Fitting a minibinder to 2-dehydro-3-deoxygluconokinase

An exposed strand offers backbone hydrogen bonds, while a helical surface rich in alanine, valine and leucine offers nonpolar packing between charged neighbors. This site on 2-dehydro-3-deoxygluconokinase, from an unclassified Arthrobacter, presented both to a 64-residue minibinder. All structures were computed, and each effect described reflects a model's assessment of the interface, not a measurement.

Target sequence: MLHVSGITPALSPQAASTLHYAVAAAKAAGVPASFDLNYRSKLWDAEAAGSAYREIIPHVDIVFAGLEEAELAVGTVSDAEEAARRIAAMGPGQVIIKLGADGALAFIDGQLFRQEAMEIDVLDTVGAGDAFVAGYLAEFVEGLGAGERLQTAVRTGAFVCLVPGDWEGLPRRDELRLLGNPEPVSR

Starting binder: SLRLLRKIMSALQLSGPFGADDPDLRGNWEVLAFLVDKDKDTITAVFVNMDTGEIKVKREPLDR

The predicted pose of the binder on its target:
Amino acid sequence: MLHVSGITPALSPQAASTLHYAVAAAKAAGVPASFDLNYRSKLWDAEAAGSAYREIIPHVDIVFAGLEEAELAVGTVSDAEEAARRIAAMGPGQVIIKLGADGALAFIDGQLFRQEAMEIDVLDTVGAGDAFVAGYLAEFVEGLGAGERLQTAVRTGAFVCLVPGDWEGLPRRDELRLLGNPEPVSR
Amino acid sequence: SLRLLRKIMSALQLSGPFGADDPDLRGNWEVLAFLVDKDKDTITAVFVNMDTGEIKVKREPLDR
């Protein structure tokens, strides 16, 4: 699978052309492609970002966006479900709206999924969005279902919030499952 | 698998197995793209220095 960042088209017209070439090559080879909008207001304005996103989204299979980022691409929406459906209507079979403390909402292969966030005492949110994407894509590459992808995504995001700067010490598989357990850890 | 998760995390966070002490990735680097190839057991990531515009491509095995 190919993953591309919305930072790329913000860098230059040449970088944008390279992204489009890579996505087209992946499609021709039957390689799934994912796109995280990853809006950076320091790199470009909202109109330029929205225009670039609308050009890329139809050519990828998986889209990750925050709600506000999705609105750059599709305009003002009433909720995350409308944002996900509008992006999916552009082509992608998997659309994941990252909602931070509210978890995630996804429209995947014509079905709606709601994933609750982990209830945690947040130390630092830096990298939580990237950790979410990593958790989702790892399970997707392993061929796991939408529920498992979303659950691992929120668990990985929560772990990064609890252990800032030490993601290389990720918990064992058993400890990661405990983070997703609705009941408190007990002895 | 947890190894695949760690490799994707490394690519997105610019740390860990992609070159934790790699002098070529010191500074203001961002990831532009990565490719996971399960058949070849590799991950390839493309990085940009946000200050200089320099591009680097790094490839790692998924199992190491």

The binder's first helix lay against the helical surface, and its first strand paired with target residues Met1 to Ser5. Each variant was made from, and compared with, the best design so far, called the reference. Swaps always refer to the binder.

The first variant was S1N+M9Y+E30A. Binder Ser1 had grazed target Glu142, binder Met9 had rested on target Ala131, Ala134 and Trp167, and binder Glu30 had formed a salt bridge with target Arg40. The swaps were predicted to diminish binding greatly. The tyrosine reached target Asp130, Val160 and Leu170, while the alanine made no lasting contact. Either the lost charge pair or the bulky ring could have been responsible.

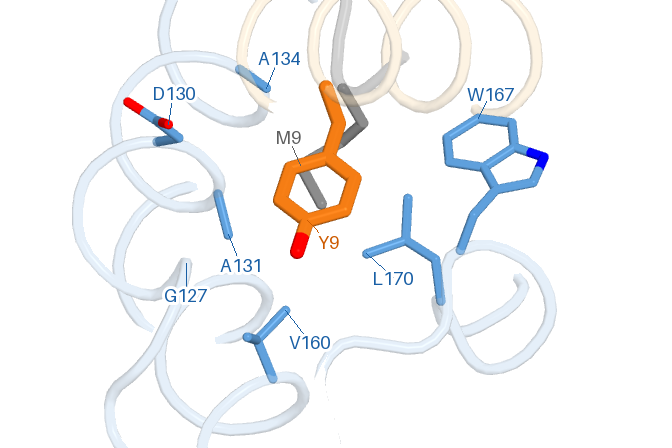
M9Y, with the old side chain in gray, the new in orange, and target residues including Asp130 and Trp167 in blue. Throughout, dashed lines are the polar contacts of just the one model drawn; the text goes by what most predictions agree on, which may be fewer bonds.

S1R+M9I+L35F revisited two of those positions and replaced binder Leu35, which lay against target Leu2. This was expected to reduce affinity. The isoleucine exchanged target Ala131 for Leu170, and the phenylalanine added target Met1. A branched residue may follow this surface less well than flexible methionine, though the swaps were not separated.

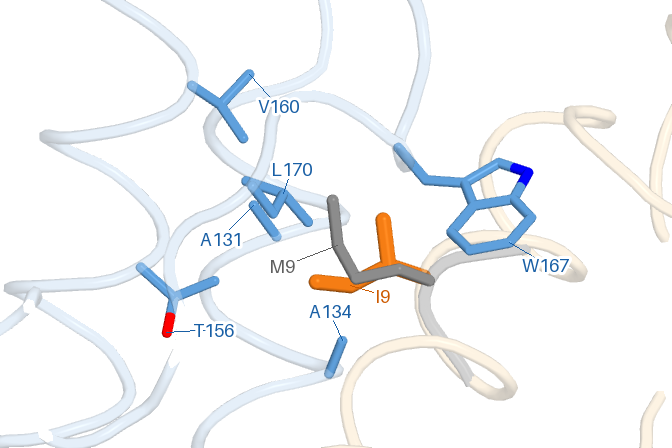
M9I among target Ala131, Ala134, Trp167 and Leu170.

In S1G+V36P, the binder's first residue changed along with its Val36, which paired with the backbone of target Met1 and touched target Val141. Predicted binding diminished. Proline kept the backbone bond but left Val141, and binder Met9 lost target Trp167. Those losses perhaps outweighed a new backbone hydrogen bond from the glycine to target Glu142.

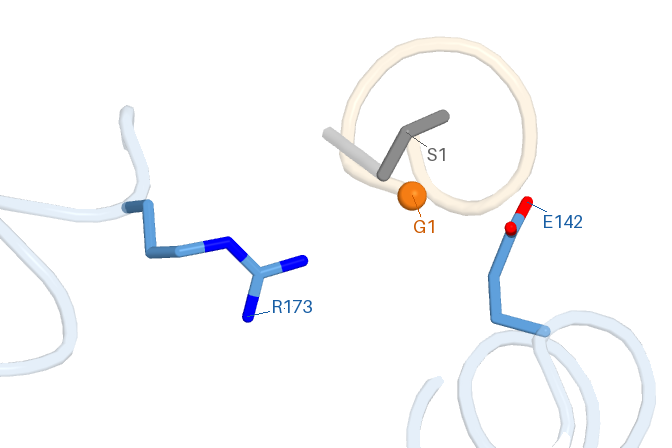
S1G near target Glu142 and Arg173.

F34M+V36I altered the same valine and binder Phe34, which leaned on target His3 and Leu137. Expected affinity was essentially unchanged. Methionine gave up Leu137, isoleucine touched target Met1 and Val141, and both backbone bonds survived, suggesting some latitude among nonpolar side chains here.

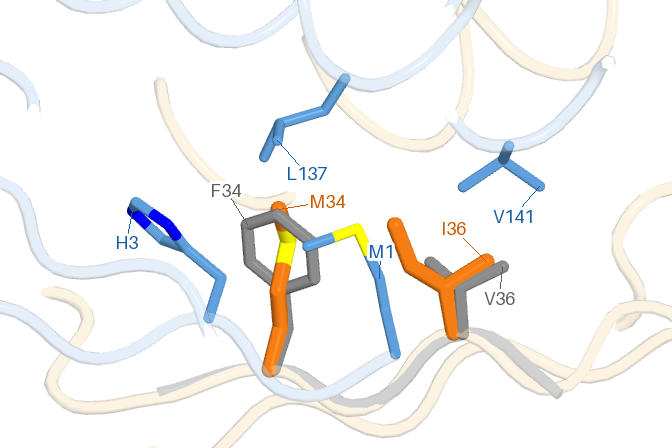
F34M+V36I beside target Met1, His3, Leu137 and Val141.

L5T+K38G replaced binder Leu5, which touched target Ala134, Ala138 and Thr156, and binder Lys38, which touched target Val141 and paired its charge with target Glu142. The pair was predicted to diminish binding. Threonine retained only Ala134 and glycine held nothing, so lost packing and the missing salt bridge were both plausible causes.

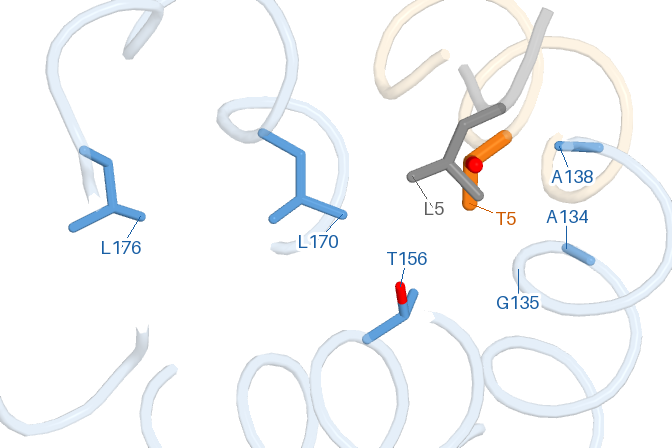
L5T facing target Ala134, Ala138 and Thr156.

A33I+F34L+V36N changed binder Ala33, which sat on target Val4, with the strand's Phe34 and Val36. A large reduction in affinity was expected. The backbone bonds persisted, but isoleucine only brushed the target, leucine and asparagine made no packing contacts, and binder Lys38 lost its salt bridge. Strand pairing apparently needed support from side chains.

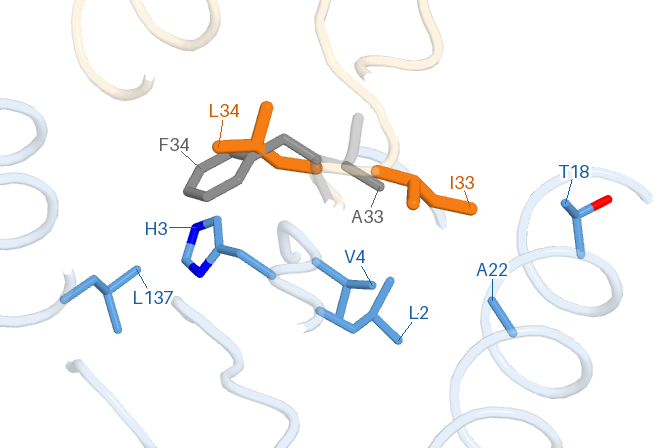
A33I+F34L with target Leu2, His3, Val4 and Leu137.

Q13L+G53R replaced binder Gln13, which touched target Trp167, and binder Gly53, which had no stable partner. This variant was predicted to boost binding and became the reference. Leucine kept Trp167 and added target Gly127 and Asp130, while arginine lay against target Leu11 and hydrogen-bonded to its backbone. Broader packing, the added bond or both may have helped.

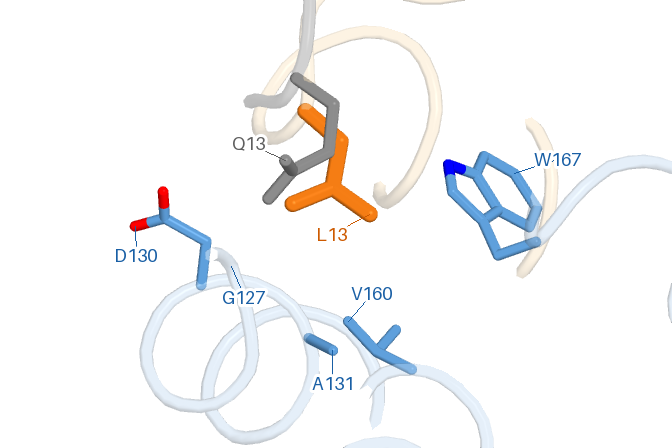
Q13L beside target Gly127, Asp130 and Trp167.

On this background came S15N+F34M. Binder Ser15 had touched and hydrogen-bonded to target Trp167, and binder Phe34 had rested on target His3. Predicted binding stayed about level. Asparagine bonded to the tryptophan's backbone and methionine held the histidine, so each seemed to cover its predecessor's role.

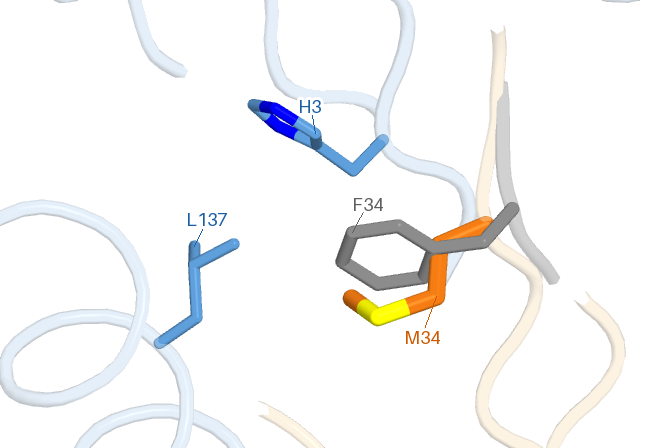
F34M next to target His3 and Leu137.

L12F+V36A+M50F changed the strand's Val36, binder Leu12, which covered target Asp130, Val133 and Ala134, and binder Met50, which met target Ile7, Leu11 and Leu43. Together they were expected to reduce affinity. The new Phe12 added target His3, but the new Phe50 lost target Leu11. Binder Leu13 also left target Asp130 and Trp167, and binder Arg53 lost its hydrogen bond, as though the rings had displaced their neighbors.

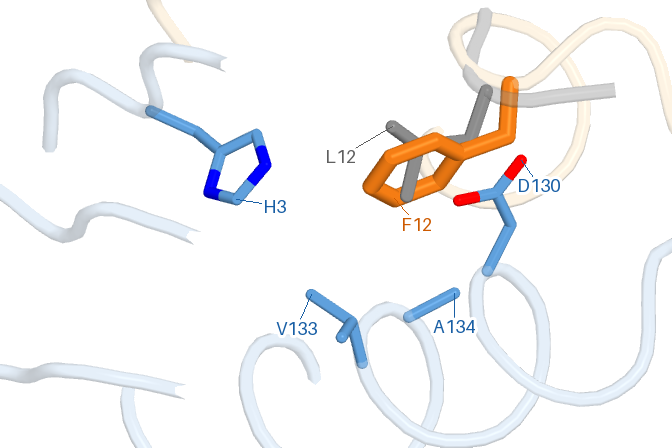
L12F among target His3, Asp130, Val133 and Ala134.

S1K+L5E+L12I replaced binder Ser1, whose backbone now bonded to target Glu142, and two leucines that shared target Ala134. Predicted binding diminished sharply. The bond disappeared, isoleucine kept only Ala134, and the glutamate sat near target Glu139. Trading nonpolar packing for neighboring negative charges was probably costly.

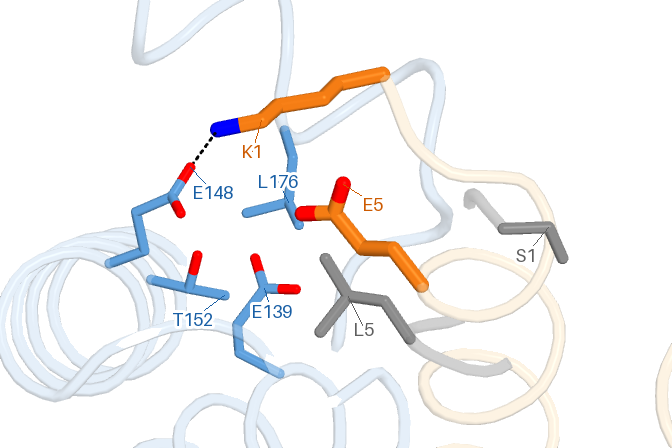
S1K+L5E near target Glu139, Glu148 and Thr152, with the old binder laid onto the new pose.

In L2E+L35I+V36E, the outgoing binder residues had contacted target Arg172, Leu2 and Met1, respectively. The set was expected to reduce affinity. The first glutamate added target Arg173 and the second gained a hydrogen bond to target Met1, but binder Ile8 lost target Leu137 and binder Lys38 its salt bridge. These indirect losses may have outweighed the local gains.

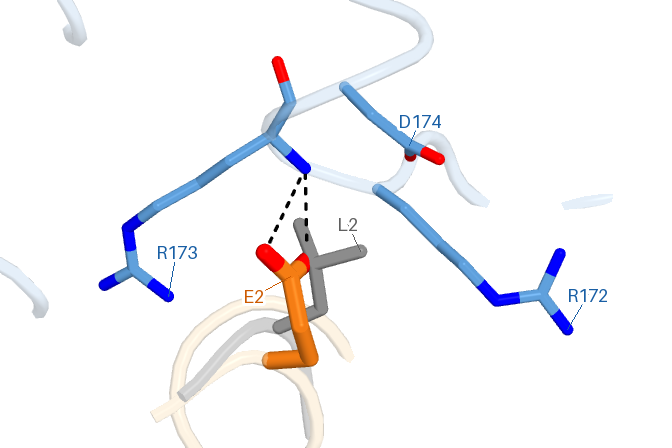
L2E beside target Arg172, Arg173 and Asp174.

L4R+F34Y exchanged binder Leu4, nestled against target Ala138, Val141 and Glu142, and the phenylalanine over target His3. Binding was predicted to diminish markedly. The binder shifted, and although tyrosine reached target Leu137, arginine found no lasting partner. A charged side chain probably could not replace leucine on this largely nonpolar patch, though the tyrosine may have contributed.

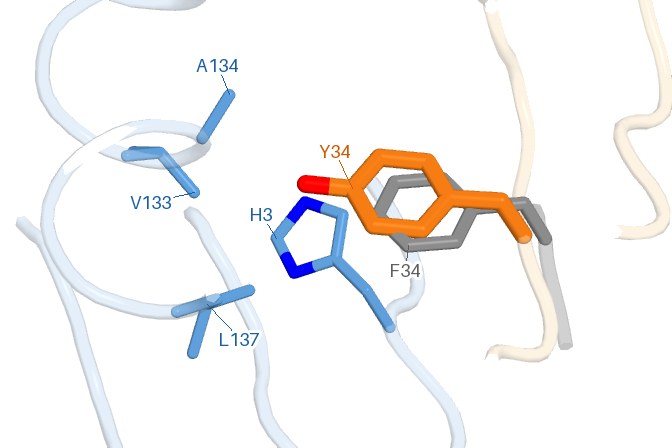
F34Y with target His3, Val133, Ala134 and Leu137.

R6F+I8R+L32A followed. Binder Arg6 had bonded to the backbone of target Leu170, binder Ile8 had covered target Ala134, Leu137 and Ala138, and binder Leu32 had met target Ile7, Thr8 and Leu11. Expected affinity fell steeply. In an altered pose, phenylalanine found partners including target Ala138 and Thr156, but arginine had none and alanine kept only backbone bonds. The new packing apparently could not make up for the old.

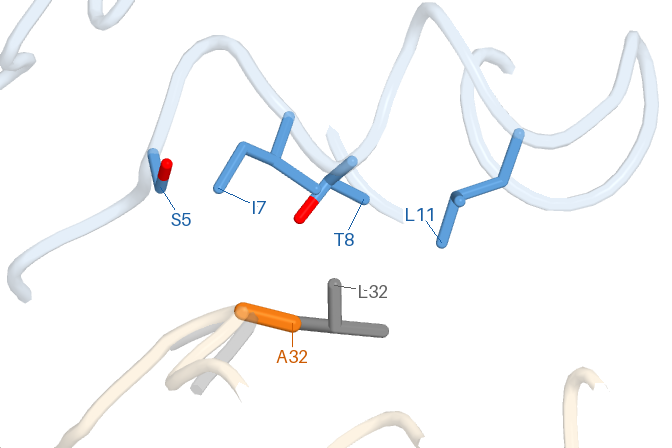
L32A alongside target Ser5, Ile7, Thr8 and Leu11.

M9F+L13E+E30D changed two binder residues resting on target Trp167 and the glutamate paired with target Arg40. The combination was predicted to diminish binding. Aspartate preserved the salt bridge, but neither new helix residue touched Trp167, and the new Glu13 approached target Asp130. Repulsion and lost packing on the tryptophan were likely explanations.

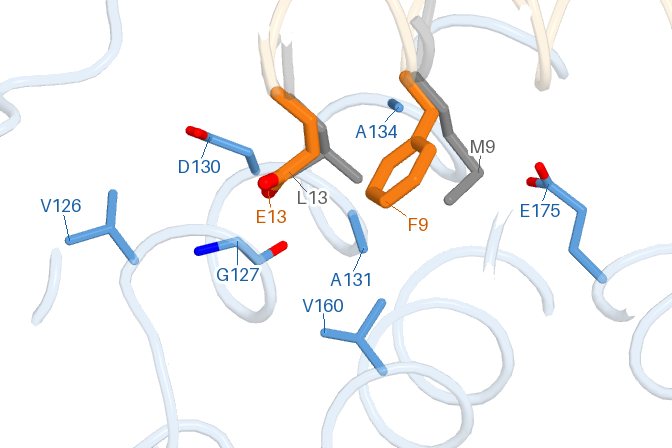
M9F+L13E near target Asp130, Ala131, Ala134 and Val160.

S10H+G16L replaced binder Ser10, which skimmed target Trp167, and binder Gly16, whose backbone bonded to target Glu168. Reduced affinity was expected. Histidine made no stable contact, while leucine lost the bond and touched Trp167, against which binder Ser15 no longer packed. The loop may depend on a backbone shape that glycine adopts easily.

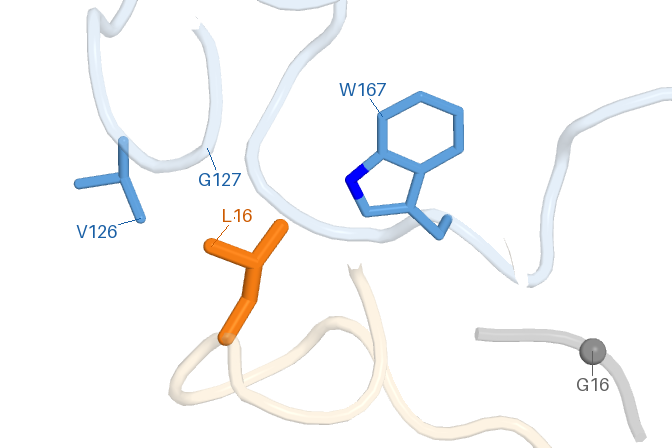
G16L near target Val126, Gly127 and Trp167, with the old binder laid onto the new pose.

A11V+A20P+V46A involved three binder residues without lasting target contacts. The variant was expected to enhance affinity and became the reference. The replacements made no such contacts either, and binder Leu32 and Met50 lost some packing, so the contacts did not explain the gain.

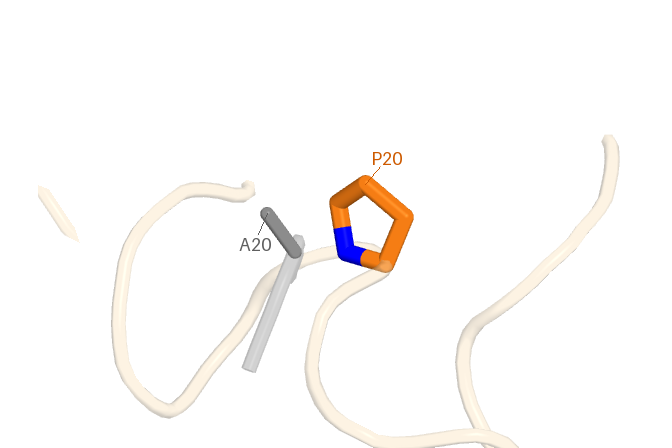
A20P, with no target residue close enough to draw.

S1L+L4M replaced the serine bonded to target Glu142 and the leucine touching target Ala138, Val141 and Glu142. It was predicted to diminish binding. The new Leu1 reached target Ala138, Glu139 and Arg173, but both positions lost target Glu142, and binder Gly16 lost its hydrogen bond. The extra packing seemingly did not repay these losses.

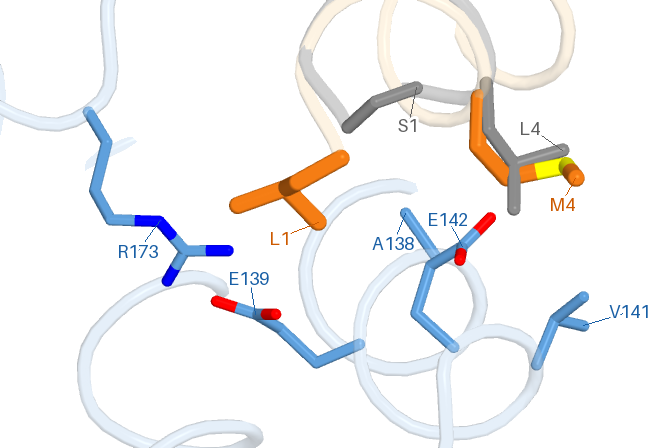
S1L+L4M among target Ala138, Glu139, Val141 and Glu142.

R6V+L13N exchanged the arginine bonded to target Leu170 and the leucine spanning target Gly127, Asp130 and Trp167. Affinity was expected to drop substantially. The binder moved, valine touched target Leu170 and Pro171 without the hydrogen bond, and asparagine made only glancing contact. The binder loop also lost its bonds to target Glu168, suggesting that one or both original residues helped position the helix.

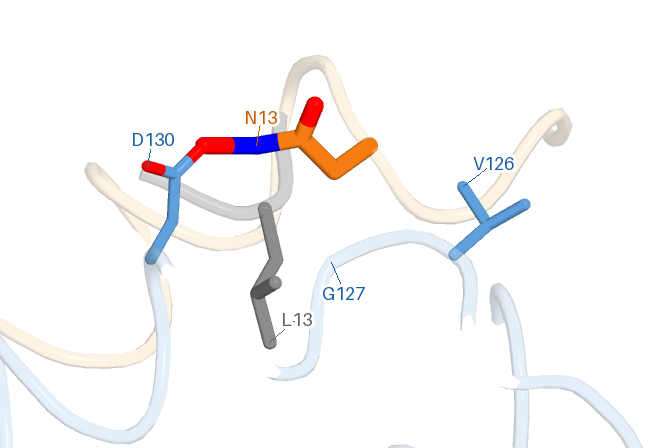
L13N near target Val126, Gly127 and Asp130, with the old binder laid onto the new pose.

The best design therefore carried Q13L+G53R and A11V+A20P+V46A. Its interface was modelled with confidence, and the combined swaps were predicted to boost binding greatly over the start.

Final binder: SLRLLRKIMSVLLLSGPFGPDDPDLRGNWEVLAFLVDKDKDTITAAFVNMDTREIKVKREPLDR

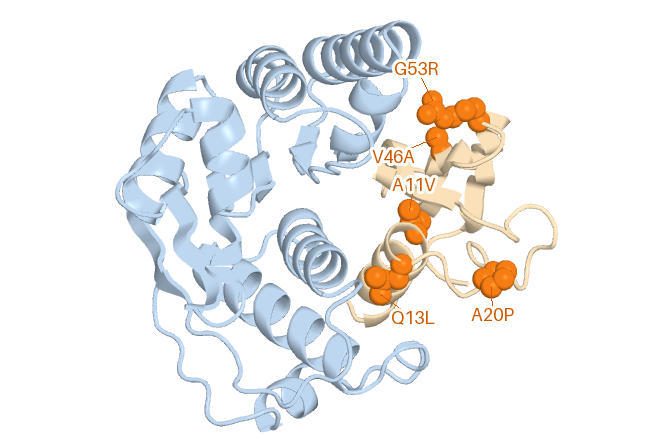
The final complex, with the target pale blue, the binder pale orange, and side chains that differ from the start as orange spheres.

For this target, the predictions favored a binder helix with an aliphatic face: Leu4, Leu5, Ile8 and Leu12 over the surface around target Ala134 and Ala138, with binder Met9 and Leu13 reaching target Trp167. Alongside it, binder positions 32, 34 and 36 paired with the target's strand and carried nonpolar side chains, with methionine tolerated at 34 and isoleucine at 36. Polar links bordered this core, including salt bridges from binder Glu30 and Lys38 to target Arg40 and Glu142, and hydrogen bonds from binder Arg6, Gly16 and Arg53 to target Leu170, Glu168 and Leu11.

Because swaps always came in groups, each preference remained an inference. The predictions nevertheless favored keeping charges off the helix's packing face, especially acids near target Asp130 or Glu139, avoiding aromatic rings at binder positions 9 and 12, and preserving the glycine and charged residues that held the rim.